The target was the mitochondrial medium-chain acyl-CoA ligase ACSF2 from Bombus vosnesenskii.

Target sequence: MIHFDYYVLYCNTCMLLYQVDIQTGKHYTCKDILEKSTILSVALRNYGIKVEDRISVAAENHPHYVVSICSTLFIGAIFAPLNPAYTEREFTHMLEIYQPRVLFASRRTENILAKIASTVSWNMKLIELDDKPLDGNIIT

Starting minibinder: GKEEKEKYVVEAKVKDGNGKIRKLEIEFSPDEGLLRIRPEFDSEKKLEKFQEKLVEKLMEIINILSKEAIIKLAKELKEIYKEIQNS

Every structure and binding outcome described here was computed, and none was measured in an experiment.

## Step 1: Positions 36, 38 and 55

With Arg36Leu, Arg38Asp and Val55Ile built in, the binder was predicted to be a looser partner than the starting design, which remained the baseline. No reliable pose emerged. Binder Arg36 had formed a salt bridge with target Glu52, and binder Arg38 had grazed the same residue. Removing both positive charges and adding a negative one near that glutamate may have been the cost.

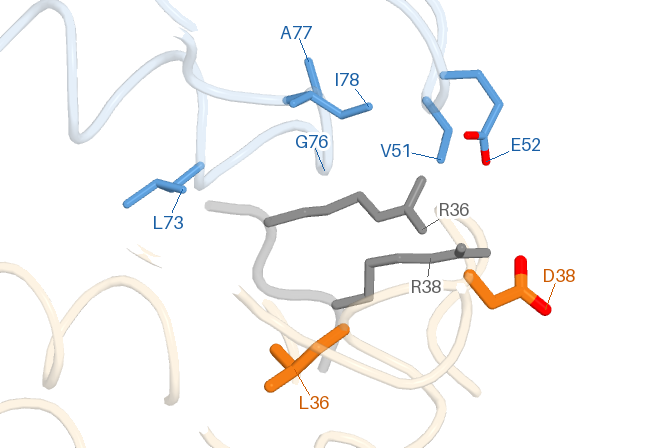
Arg36Leu and Arg38Asp on the earlier pose, with old side chains gray, new ones orange and target residues, including Val51, Glu52, Gly76 and Ile78, blue. Each close-up shows one of several predicted models, with close polar atoms joined by dashes; the text counts only contacts that most of the models share.

## Step 2: Positions 35, 51 and 55

Leu35Ile, Gln51Tyr and Val55Pro, compared with the baseline, were predicted to reduce affinity. The binder could not be placed with confidence. Its Val55 had rested against target Cys30, Ile33, Leu34 and Phe74. Proline there could have distorted the binder's first helix, although its effect was not isolated.

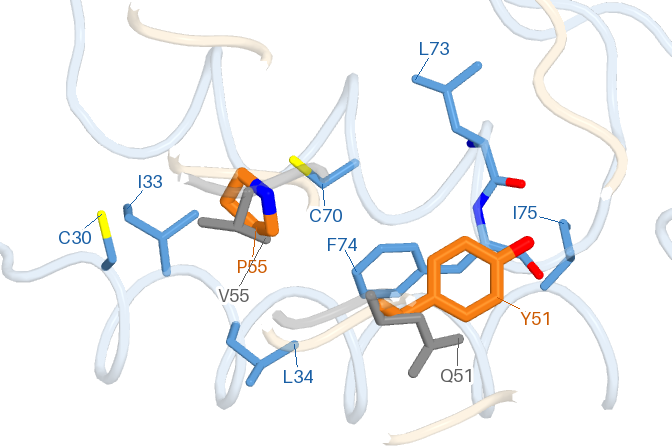
Gln51Tyr and Val55Pro on the earlier pose, near target Cys30, Ile33, Leu34 and Phe74.

## Step 3: Positions 37, 51 and 64

Put simply, Ile37Arg, Gln51Phe and Ile64Arg made the modelled binder stick less tightly. Its pose became uncertain. Binder Ile37 had touched target Leu73, and binder Gln51 target Phe74, while binder Ile64 had no steady contact. A charge beside the nonpolar Leu73 was one plausible penalty.

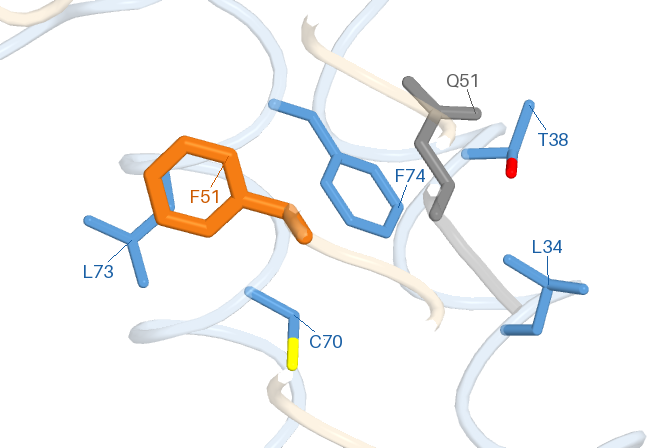
Gln51Phe on the earlier pose, near target Leu34, Leu73 and Phe74.

## Step 4: Positions 54, 55 and 70

Once Leu54Gln, Val55Leu and Ile70Pro were introduced, the target was expected to find the binder a looser partner. No dependable complex resulted. Binder Leu54 and Val55 had both leaned on target Phe74. Polar glutamine may have suited that ring poorly, or proline may have disrupted the binder's second helix.

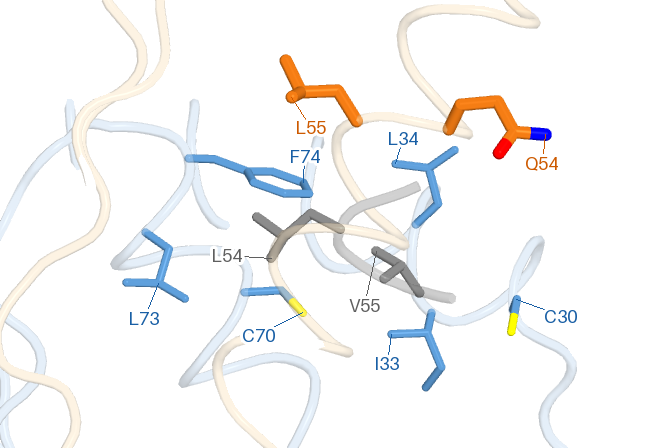
Val55Leu and Leu54Gln on the earlier pose, near target Cys30, Ile33, Leu34 and Phe74.

## Step 5: Position 55

Val55Ile alone was predicted to roughly preserve affinity, and the baseline stayed as it was. The pose shifted, but isoleucine met the same target residues as valine: Cys30, Ile33, Leu34 and Phe74. This patch apparently accepted the extra carbon without rewarding it, which pointed to the arginine replacements as the likelier trouble in step 1.

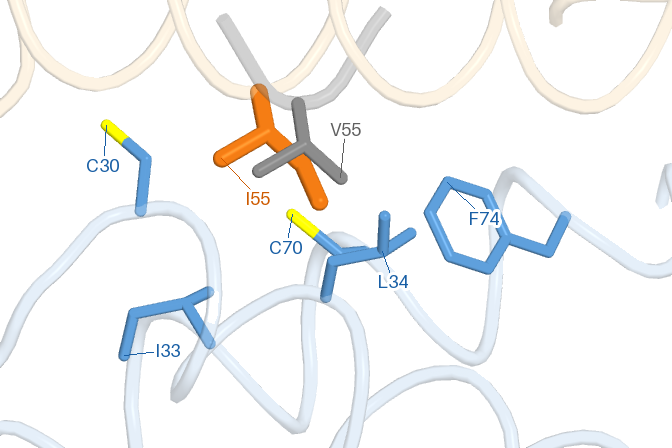
Val55Ile among target Cys30, Ile33, Leu34, Cys70 and Phe74.

## Step 6: Positions 38, 63 and 67

Arg38His, Asn63Ile and Lys67Leu made the binder hold on less tightly in the prediction, leaving its placement unresolved. Of the original residues, only Arg38 had brushed the target, at Val51, Glu52 and Gly76. Such light contacts did not explain the result.

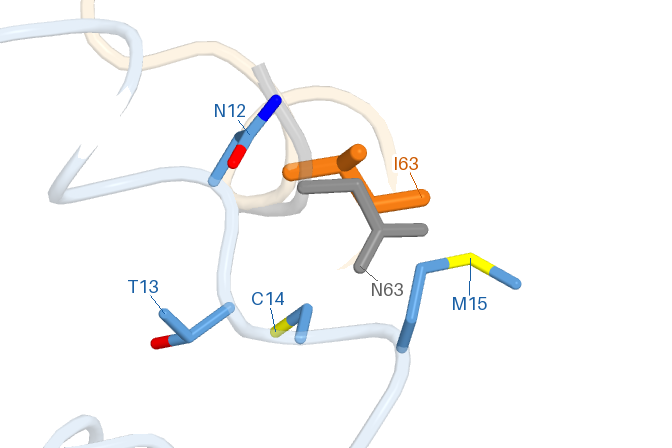
Asn63Ile on the earlier pose, near target Asn12, Thr13, Cys14 and Met15.

## Step 7: Position 66

Carrying Ser66Val, the binder was predicted to be a looser partner than the baseline. It had no trustworthy pose. This binder loop serine had made no lasting target contact, so any effect may have come through the loop's shape.

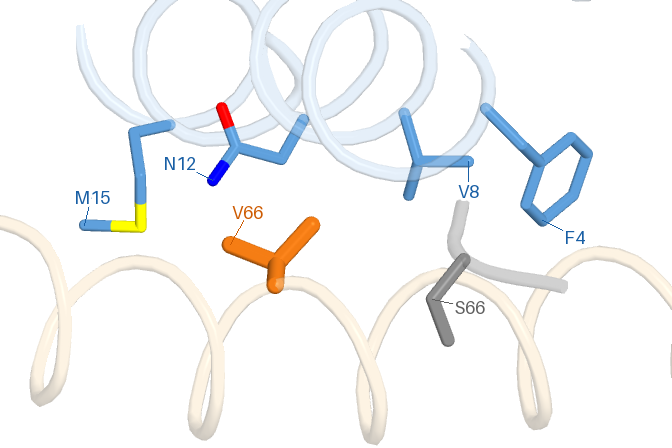
Ser66Val on the earlier pose, near target Phe4, Val8, Asn12 and Met15.

## Step 8: Positions 51, 54 and 56

Gln51Tyr, Leu54Arg and Glu56Val were computed to lower affinity relative to the baseline. No clear binding arrangement remained. In the binder's first helix, Gln51 and Leu54 had met target Phe74, and Glu56 had met target Cys30. Arginine may have been a poor match for this nonpolar surface, but the three effects could not be separated.

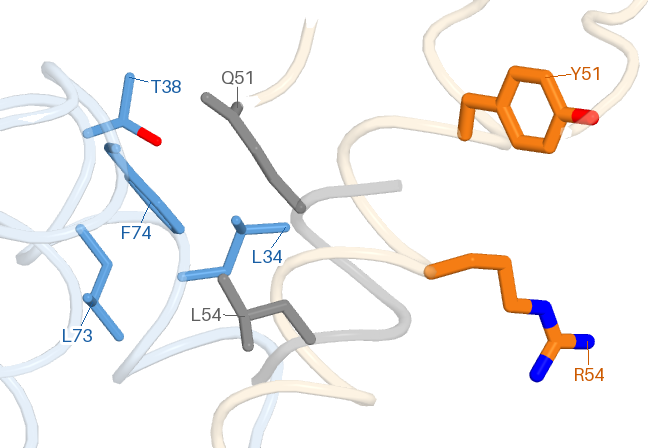
Gln51Tyr and Leu54Arg on the earlier pose, near target Leu34, Thr38, Leu73 and Phe74.

## Step 9: Position 51

Gln51Ile by itself weakened the binder's predicted grip. Glutamine had lain against target Phe74, whereas the isoleucine variant could not be positioned reliably. Greater hydrophobicity was evidently not enough, and branching close to the backbone may have fitted less well than flexible glutamine.

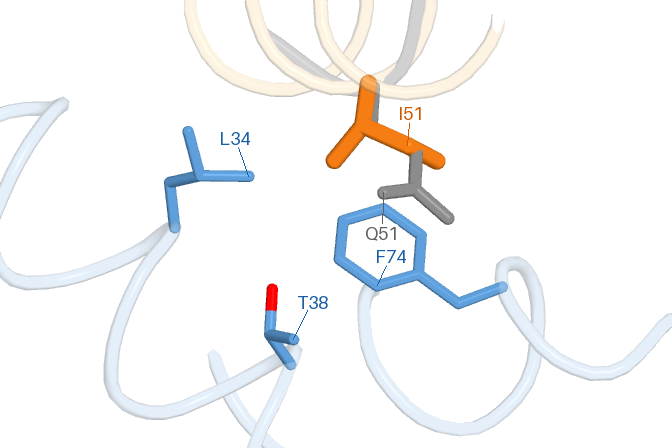
Gln51Ile on the earlier pose, near target Leu34, Thr38 and Phe74.

## Step 10: Position 35

With Leu35Gln engineered in, the binder was expected to be a looser partner. Its pose was poorly defined. Leu35, in the binder's third strand, had packed against target Leu73 and shared a backbone hydrogen bond with target Phe79. A polar side chain probably weakened the packing that supported this pairing.

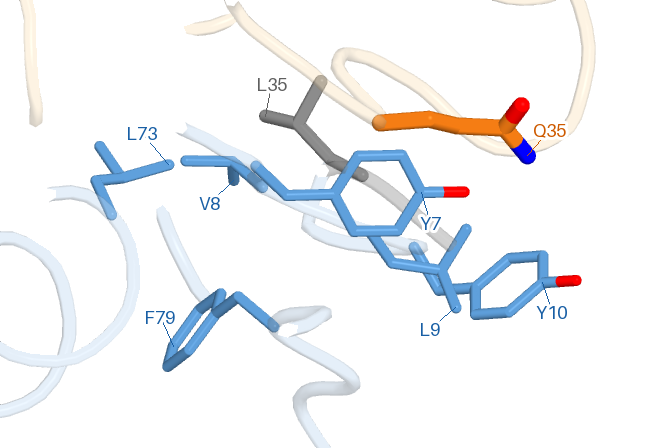
Leu35Gln with target residues including Val8, Leu73 and Phe79.

## Step 11: Position 66

Ser66Leu, set against the baseline, was predicted to reduce affinity. As with valine, no convincing pose appeared, and no lost serine contact accounted for it. Both results suggested that this binder loop preferred a small or polar residue.

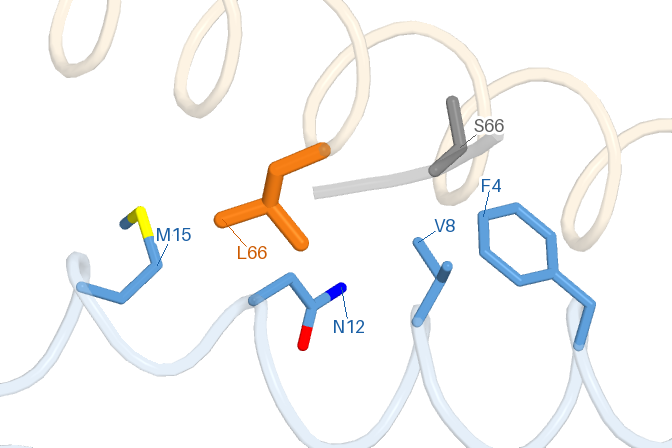
Ser66Leu on the earlier pose, near target Phe4, Val8, Asn12 and Met15.

## Step 12: Positions 20, 34 and 67

Together, Lys20Arg, Leu34Ala and Lys67Gln made the modelled binder stick far more tightly, and all three entered the new baseline. Binder positions 20 and 67 had no steady target contact before or after. Binder Leu34, in the third strand, had pressed against target Ile78, Ala80 and Tyr98, whereas alanine only skimmed Ile78, Phe79 and Ala80.

The pose shifted. Binder Glu32 gained packing against target Tyr98, binder Arg38 hydrogen-bonded to the backbone of target Val51, and binder Met59 reached target Tyr18. The smaller side chain may have let the binder settle better, although no variant tested it alone.

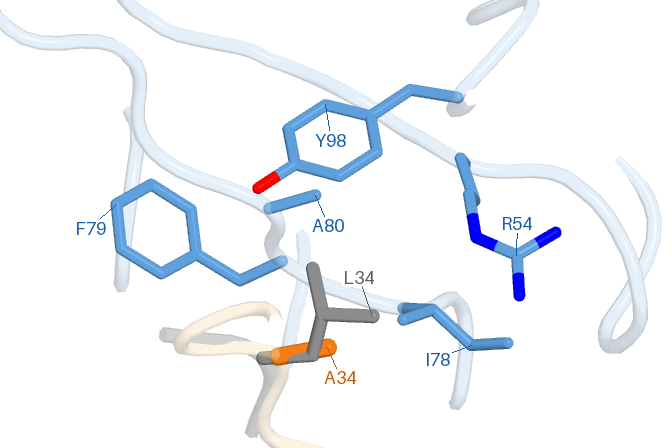
Leu34Ala with target Arg54, Ile78, Phe79, Ala80 and Tyr98.

## Step 13: Position 60

With Glu60Lys added, the target was predicted to find the binder a far tighter partner, and this design became the baseline. Glu60, in the binder's first helix, had lightly touched target Tyr6 and Leu17. Lysine made no persistent contact, and the pose moved again. The charge reversal may have acted indirectly, but the contacts did not explain so large a gain.

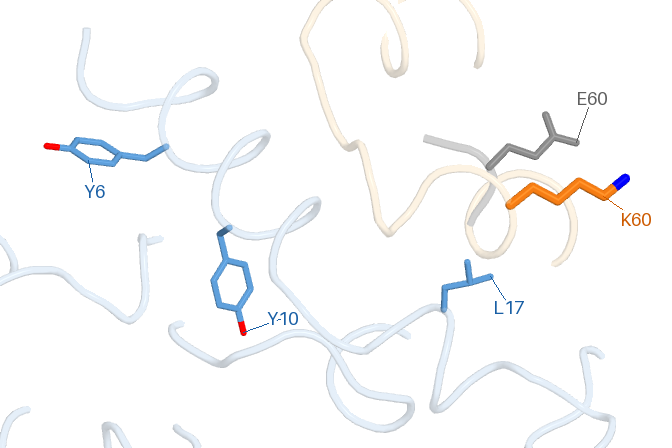
Glu60Lys with target Tyr6, Tyr10 and Leu17.

## Step 14: Position 2

Lys2Asn, compared with the baseline, was predicted to leave affinity about the same and was not carried forward. Neither side chain steadily engaged the target from this loop at the binder's N-terminus.

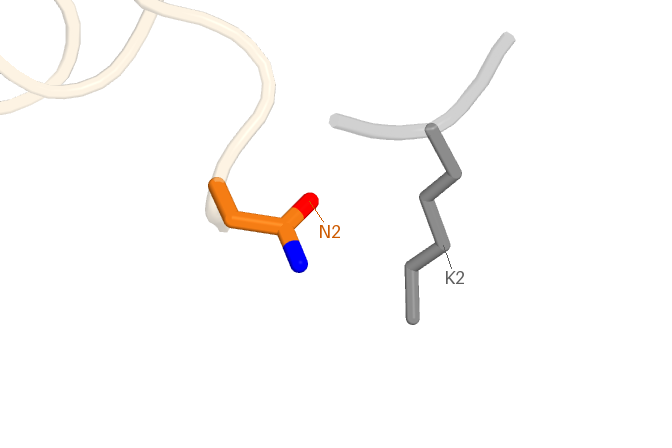
Lys2Asn with the old binder laid onto the new pose and no target residue close enough to draw.

## Step 15: Position 47

Leu47Gln made the binder stick less tightly in the prediction and was not kept. Neither residue had a stable target contact from this spot in the first helix. The pose shifted, and binder Arg36 gained a hydrogen bond to the backbone of target Val51 and contact with target Ala77. Those additions left the decline unexplained, though leucine may have supported the binder's own fold.

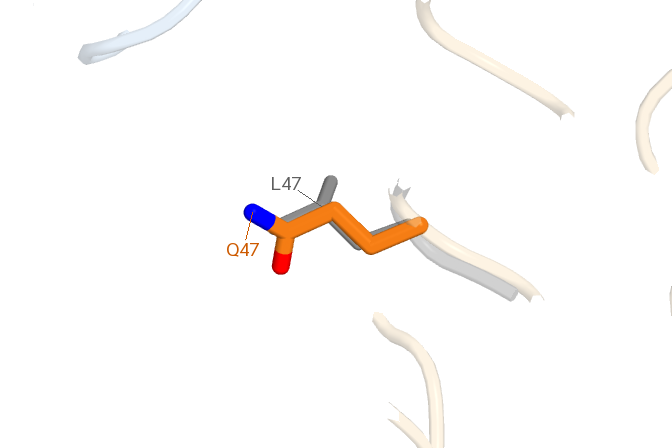
Leu47Gln, with no target residue near enough to show.

## Step 16: Position 34

With Ala34Tyr in place, the binder was predicted to be a looser partner, so alanine stayed. Tyrosine packed against target Ile78, which alanine had only grazed. Elsewhere, however, binder Glu32 lost its salt bridge to target Arg54, and binder Leu54 and Val55 lost contact with target Leu73 and Cys70, respectively. Consistent with step 12, bulk here seemed to buy local packing at the expense of the wider fit.

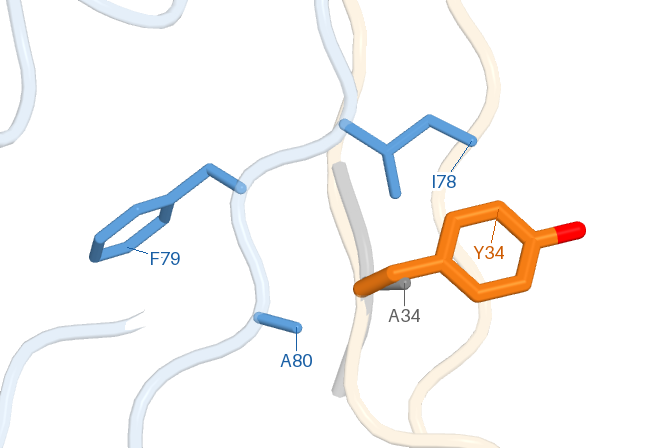
Ala34Tyr with target Ile78, Phe79 and Ala80.

## The best design and what the target favored

The best design carried Lys20Arg, Leu34Ala, Glu60Lys and Lys67Gln, and was predicted to bind far better than the starting one.

Final sequence: GKEEKEKYVVEAKVKDGNGRIRKLEIEFSPDEGALRIRPEFDSEKKLEKFQEKLVEKLMKIINILSQEAIIKLAKELKEIYKEIQNS

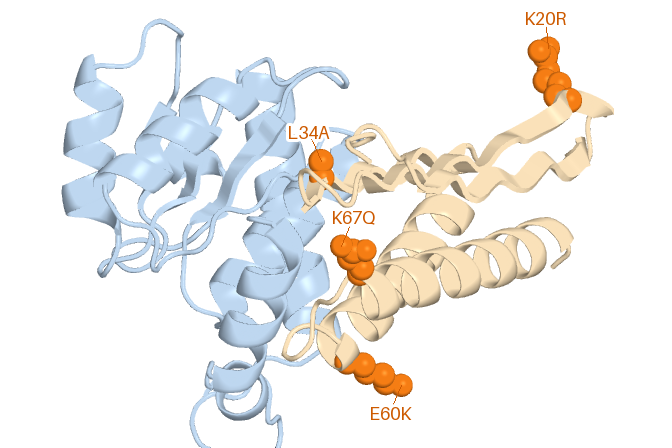
The whole final complex, with the target pale blue, the binder pale orange and side chains that differ from the start as orange spheres.

Two parts of the binder carried the modelled interface. Along the third strand, Leu35 paired its backbone with target Phe79 and joined Ile37 against target Leu73, while Arg36 lay on target Gly76 and Ile78, and Arg38 on target Val51. Just before the strand, binder Glu32 engaged target Arg54 and Tyr98. Along the first helix and the following loop, binder Leu54, Val55, Leu58, Met59 and Ile62 covered target Cys30, Ile33, Leu34, Tyr65, Val66, Ile69, Cys70, Leu73 and Phe74, with further packing from binder Gln51, Glu52 and Glu56.

The predictions favored a binder that kept this nonpolar face, with valine or isoleucine at 55, along with leucine at 35 and glutamine at 51. They also favored a small side chain at 34. The acid at 32 and the arginines at 36 and 38 looked worth keeping, though none was tested alone. Outside the steady contacts, lysine at 60, leucine at 47 and serine at 66 were preferred. The predictions weighed against bulk at 34, polar glutamine at 35 or 47 and larger nonpolar residues at 66, and, from combined replacements only, against prolines in the helices or arginine at 37 or 54.